The surface that the binder covered was made mostly of loops, with acidic side chains scattered among prolines, leucines and aromatic rings. It belonged to a DUF1794 domain-containing protein from Nonomuraea, and the binder, a 69-residue minibinder, lay across it mainly by its first helix. All structures and binding outcomes here came from computation, not from experiment.

Target sequence: MKNSGLNWITSLGGPLVALPESLVGTWQGAVGPDEDDDPPEEETDYGKVCELSGLAAVFEHAGHAALALTDDPSPATFLPDRSLLVQRLALAGDQEILSGIGSIAGTARWEPIAGLTVTEPLVLFDSVYPGAEAPDRLRLDLPQGRYEVRAAHHEPDAASALWVTLVGLYPGSPHAG

Starting binder, the first working design: MSEEEIEKIREIREAEKEYYSVMRIYIYLLLRFKRRPPNSDDTEFAEKFLEILAKVIKKLYNLWQSLKQ

Predicted complex (target, then binder):
């Protein structure tokens, strides 16, 4: 049976980051802004995001909010029907993810992370690369608006062999008063 | 899934973390050398780093082989 068409992207050691699509080209990764610049790793865009901790983090890049998947590095995909990023921390096929993820999401112990204002689609890619040079990208088509970012971690148990980190982007409460 | 199976998965996951931490350095080196040519010190470092990477890859391979049993 062929895969369902989930698009997985992987980092090679650091966090994946999701930036507003228009700002992807401003991400310098692990190098300086031009070919003669050799900043220490910790001063690069990559080095700064590598210092973030937790299952996920919201940070600022170029004056705009961005998201980092800060758990241990793992392949990630986006489930648009659930507004859900999924990191598979152990090997799992697309059908295993699709069939099992709803139950896991429904019973997960969600941690609040931060608010995230989305003004354009986000693009997820490996933070080590300059954004213009990232080999793989995943576009997160999210309606404009305010989101509450929450994350959860699920380890294998008797009911499910899935080992995943989930990062959900939930529309914020309306500010009705 | 049994507790023994879960523990094997955890052990493989820990080895994968080690692999990813080494790959982070590898990719940094590739991007650095793409921007400017390596000097002799960079080459020496890269050779030692490749030895470390090979050991980590072998460790992960052995753990995967043990899972098949």
């Amino acid at each position: 049976m062929k895969n369902s068409g989930l698009n997985w992207i992987t980092s090679l050691g650091g966090p994946l980051v999701a930036l507003p699509e228009s700002l992807v080209g401003t991400w310098q990764g692990a190098v300086g802004p031009d070919e003669d610049d050799d900043p220490p790793e910790e001063e690069t865009d990559y080095g700064k995001v590598c210092e973030l901790s937790g299952l996920a983090a919201v940070f600022e890049h170029a004056g705009h909010a961005a998201l980092a998947l800060t758990d241990d590095p793992s392949p990630a995909t986006f489930l648009p029907d659930r507004s859900l990023l999924v990191q598979r921390l152990a090997l799992a096929g697309d059908q295993e993810i699709l069939s099992g993820i709803g139950s896991i999401a429904g019973t997960a112990r969600w941690e609040p992370i931060a608010g995230l204002t989305v003004t354009e689609p986000l693009v997820l890619f490996d933070s080590v690369y300059p954004g213009a040079e990232a080999p793989d990208r995943l576009r997160l088509d999210l309606p404009q608006g305010r989101y509450e970012v929450r994350a959860a971690h699920h380890e294998p148990d008797a009911a499910s062999a899935l080992w995943v980190t989930l990062v959900g982007l939930y529309p914020g409460s309306p500010h009705a008063g | 899934m049994s507790e023994e199976e879960i523990e094997k998965i955890r052990e493989i996951r820990e080895a994968e973390k080690e692999y990813y931490s080494v790959m982070r350095i590898y990719i940094y080196l590739l991007l650095r050398f793409k921007r400017r040519p390596p000097n002799s010190d960079d080459t020496e470092f890269a050779e030692k780093f490749l030895e470390i990477l090979a050991k980590v890859i072998k460790k992960l391979y052995n753990l995967w082989q043990s899972l098949k049993q």

The first variant changed the binder's tyrosine 20 to isoleucine and isoleucine 27 to methionine, and predicted affinity turned out lower. In the first helix, Tyr20 had rested against the target's Pro73, and Ile27 against its Leu12, Val128 and Tyr129. The variant could not be placed reliably, and the pairing left the responsible substitution unclear.

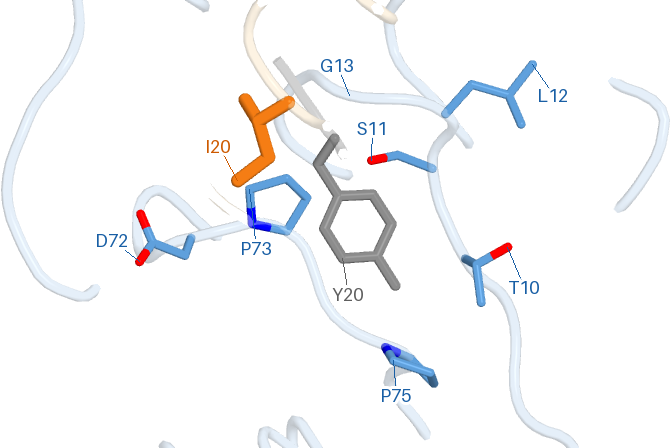
Tyrosine 20 to isoleucine near the target's Leu12 and Pro73, with the old side chain gray, the new one orange and target residues blue. The close-ups each come from a single predicted structure, whose polar contacts are dashed; the description keeps to bonds found in a majority of the models.

With the binder's isoleucine 9 changed to alanine, the modelled interaction was essentially unaffected. Ile9 had touched the target's Pro156 and Trp163, so its bulk may have mattered little at this stage, although the variant's position was uncertain. The working design kept isoleucine.

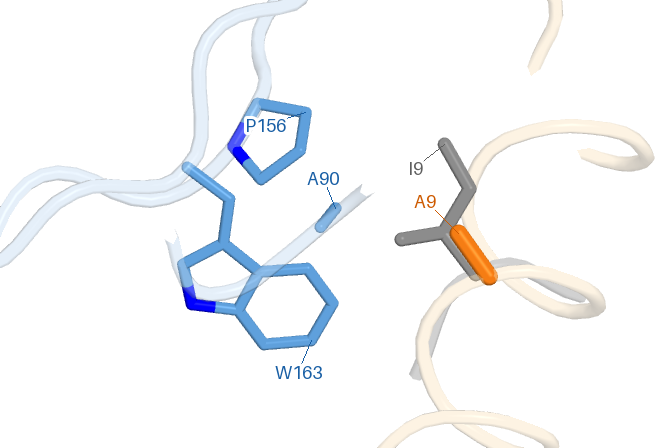
Isoleucine 9 to alanine, with the target's Ala90, Pro156 and Trp163.

When tyrosine 20 to isoleucine went into the binder alone, predicted affinity fell. No dependable model emerged, but aromatic rings often stack well on proline, and a branched isoleucine probably could not replace that contact with the target's Pro73.

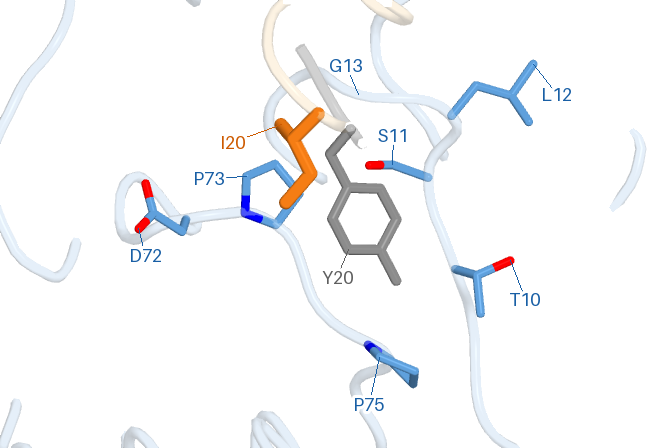
Tyrosine 20 to isoleucine, with the target's Thr10, Leu12, Gly13 and Pro73.

Changing methionine 1 to aspartate was predicted to disfavor complex formation. At the binder's tip, Met1 had lain against the target's Ala161 and made a backbone hydrogen bond with its Ala158. The new arrangement was unresolved, but a negative charge plausibly suited this partly nonpolar spot, near the target's Asp157, poorly.

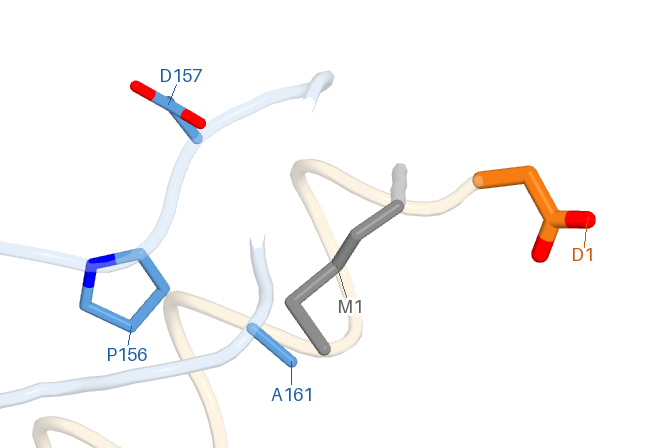
Methionine 1 to aspartate, laid onto the earlier design's pose, with the target's Pro156, Asp157 and Ala161.

The lysine 34 to tyrosine variant was computed to bind less tightly than the working design. The binder's Lys34 had formed a salt bridge with the target's Glu133. A neutral tyrosine cannot supply that charge pairing, which may explain the loss, though its own contacts could not be established.

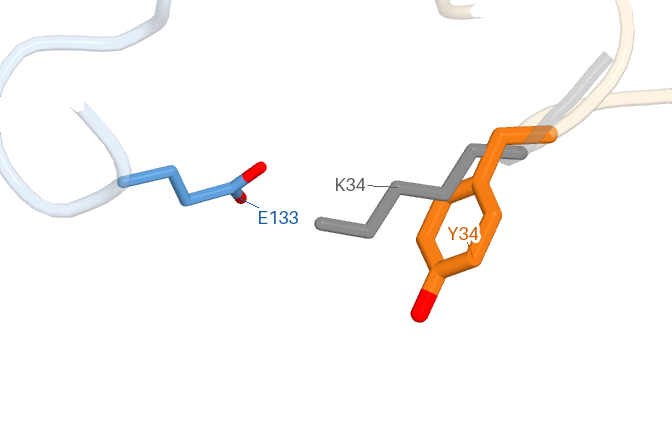
Lysine 34 to tyrosine beside the target's Glu133.

The binder with arginine 13 changed to phenylalanine underperformed the working design in the prediction. Arg13 had hydrogen-bonded to the backbone of the target's Pro73 and Leu89 while leaning on Leu89 and Trp163. The variant had no trustworthy placement, but a phenyl ring lacks hydrogen-bond donors and presumably could do only the nonpolar part of that job.

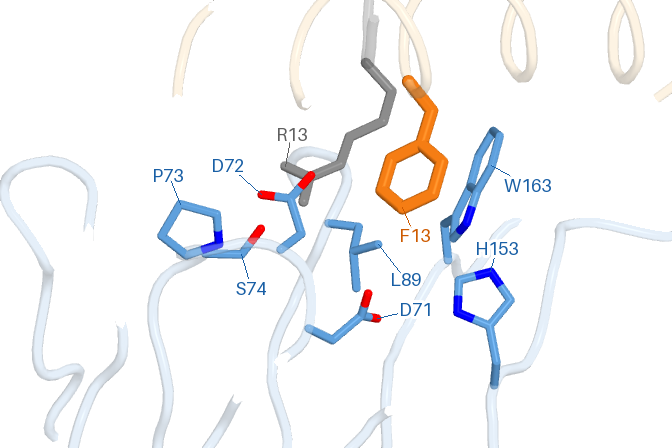
Arginine 13 to phenylalanine, with the target's Pro73, Leu89 and Trp163.

Predicted affinity following arginine 35 to methionine turned out lower. The binder's Arg35 had touched the target's Val31, a contact methionine might also make, although the model was too uncertain to tell. Positive charge may have been useful near this loop, which carries the target's Asp34, Glu35, Asp37 and Asp38.

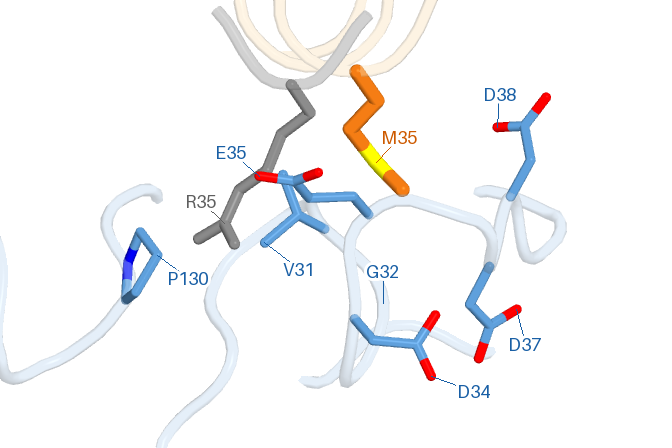
Arginine 35 to methionine, with the target's Val31, Asp34, Glu35, Asp37 and Asp38.

Under the isoleucine 6 to glycine variant, the modelled interaction was disfavored. The binder's Ile6 had sat against the target's Pro156 and Asp157. Where the variant settled was unclear, but glycine offers no side chain to cover that loop and also tends to loosen helices.

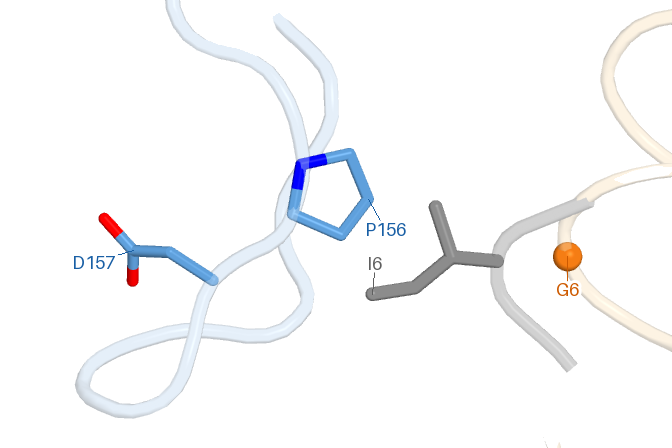
Isoleucine 6 to glycine, with the target's Pro156 and Asp157.

When methionine 23 to leucine went into the binder, predicted affinity held. Both side chains met the target's Leu12, suggesting that either medium-sized hydrophobic residue served, although the binder's Ile27 lost touch with the target's Tyr129. Methionine stayed.

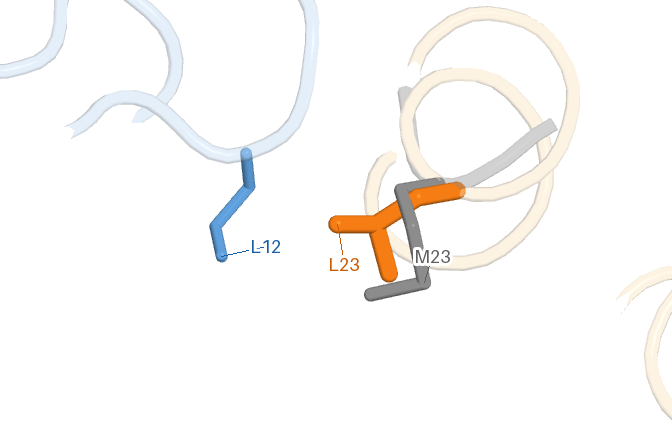
Methionine 23 to leucine against the target's Leu12.

Changing arginine 10 to tyrosine was predicted to favor complex formation strongly. The binder's Arg10 had formed a salt bridge with the target's Glu155 and rested on its Trp163. Tyr10 exchanged the bridge for a hydrogen bond to Glu155, kept Trp163 and also reached Pro156. A ring tipped with a hydroxyl apparently suited this mixed patch, covering proline and tryptophan while still offering the carboxylate a partner. This variant became the working design.

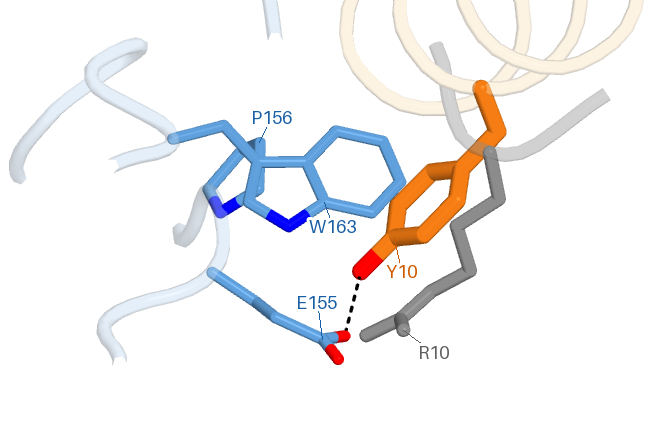
Arginine 10 to tyrosine, with the target's Glu155, Pro156 and Trp163.

The isoleucine 6 to valine variant was computed to bind much less tightly than this new working design. The binder's Ile6 had reached the target's Asp157, whereas Val6 made no lasting contact, and the backbone hydrogen bond from the binder's Met1 to the target's Ala158 disappeared. Together with the glycine result, this suggested that isoleucine's length helped seat the start of the helix.

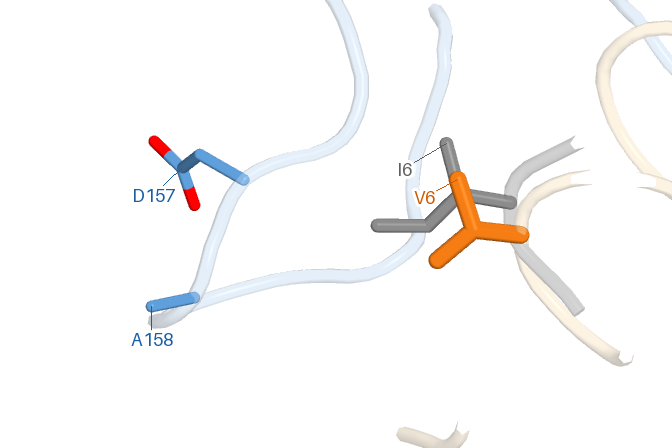
Isoleucine 6 to valine, with the target's Asp157 and Ala158.

The binder with glutamate 16 changed to arginine fell far behind the working design in predicted binding. Glu16 had only grazed the target's Leu89, and the variant could not be located with confidence, so contacts did not explain the drop. Repulsion from the target's nearby Arg88 was one possibility.

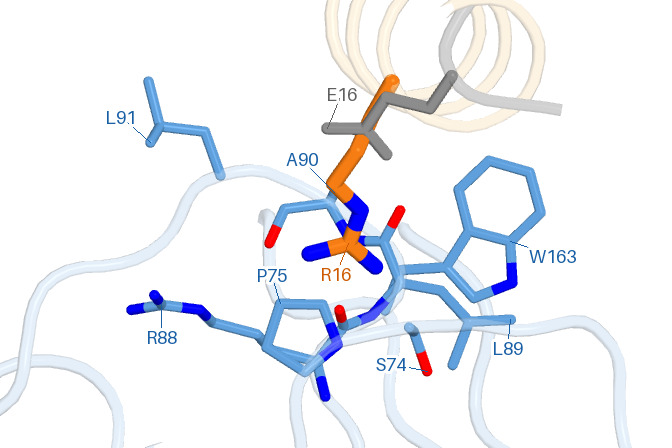
Glutamate 16 to arginine, laid onto the earlier design's pose, with the target's Arg88, Leu89 and Leu91.

Predicted affinity following lysine 17 to isoleucine together with leucine 31 to valine turned out higher. The binder's Lys17 had formed a salt bridge with the target's Asp72, which Ile17 simply rested against. Its Leu31 had touched the target's Val128, and Val31 met both Val128 and Tyr129. Elsewhere, the binder's Tyr28 gained contact with the target's Ala30 and Tyr46, and its Arg32 hydrogen-bonded to the Ala30 backbone. The helix may have settled more snugly, but neither substitution could be credited separately. Both entered the working design.

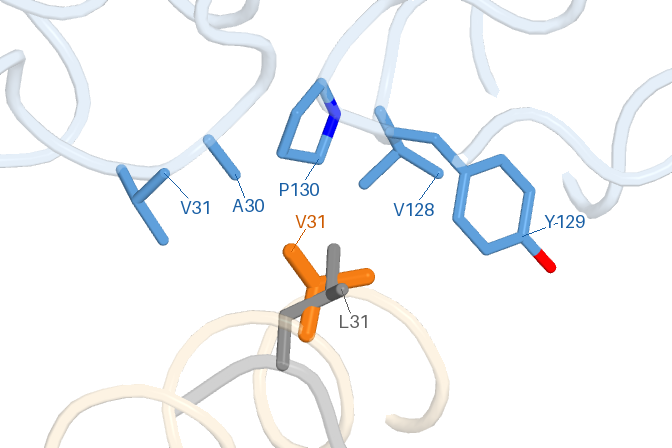
Leucine 31 to valine, with the target's Ala30, Val128 and Tyr129.

Under the isoleucine 27 to serine variant, the modelled interaction was favored. The binder's Ile27 had touched the target's Leu12, Val128 and Tyr129, while Ser27 kept only Leu12, and the binder's Tyr20 lost a hydrogen bond to the target's Thr10. However, its Ile9 gained contact with the target's Pro156, and its Arg24 with Gly14. A smaller side chain may have let the helix shift to a better fit, an idea the earlier methionine variant neither contradicted nor tested cleanly. Serine was carried forward.

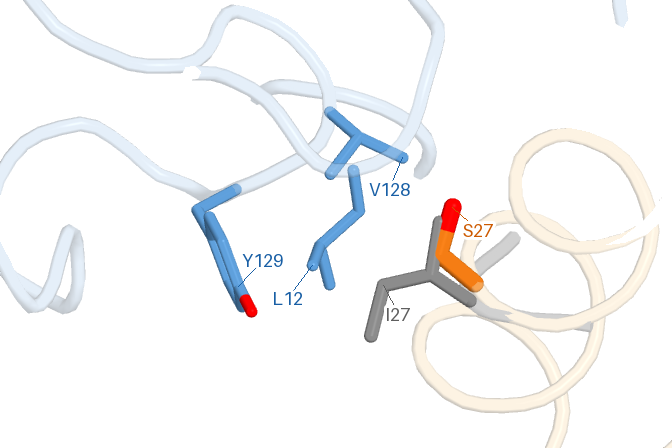
Isoleucine 27 to serine, with the target's Leu12, Val128 and Tyr129.

When arginine 24 to lysine and proline 37 to asparagine went into the binder together, predicted affinity fell. Lys24 preserved Arg24's backbone hydrogen bond with the target's Leu12 and its contact with Gly13, but missed Gly14. Binder position 37, in a loop, had no persistent target contact with either residue. The binder's Arg32 also stopped resting on the target's Ala30, and its Arg36 on Asp38. Losing arginine's broad tip or proline's rigidity could have been responsible, and neither substitution was kept.

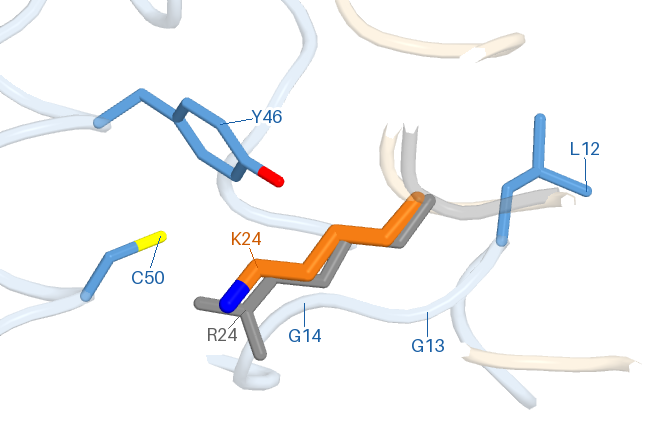
Arginine 24 to lysine, with the target's Leu12, Gly13 and Gly14.

The best design overall therefore carried arginine 10 to tyrosine, lysine 17 to isoleucine, isoleucine 27 to serine and leucine 31 to valine. It was predicted to bind far better than the starting binder, and its interface was modelled with confidence.

Final binder: MSEEEIEKIYEIREAEIEYYSVMRIYSYLLVRFKRRPPNSDDTEFAEKFLEILAKVIKKLYNLWQSLKQ

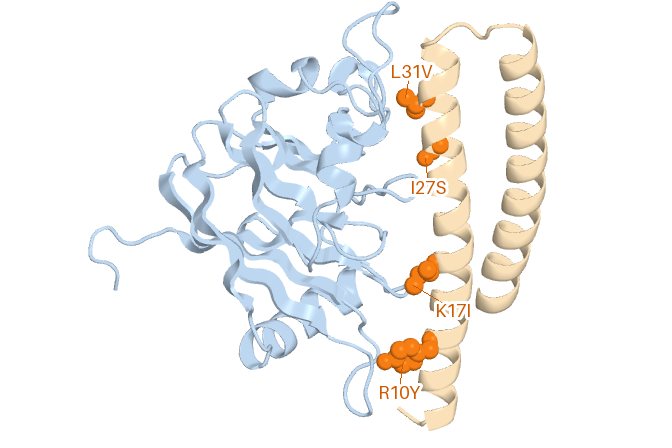
The whole final complex, with the target pale blue, the binder pale orange and side chains that differ from the start shown as orange spheres.

Against this target, the predictions favored a long helix with tyrosine at binder position 10, covering the target's Pro156 and Trp163 and hydrogen-bonding to its Glu155. Around it, they favored the binder's Met1, the full reach of Ile6, and Arg13 donating to the target's backbone. Mid-helix, they favored an aromatic Tyr20 on the target's Pro73, methionine or leucine at 23 on its Leu12, and a small Ser27. Ile17 and Val31 were favored as a pair, and Arg24 and Pro37 were best left together. Toward the helix's end, they favored keeping Lys34 and Arg35, with the binder's Arg32 and Arg36 pairing with the target's Asp38.

The predictions argued against shortening binder position 6, placing aspartate at 1 or arginine at 16, and putting the tested neutral residues at 13, 34 or 35. Yet salt bridges at 10 and 17 were given up in variants with better predicted binding, so even on this acidic surface, fit appeared to matter alongside charge.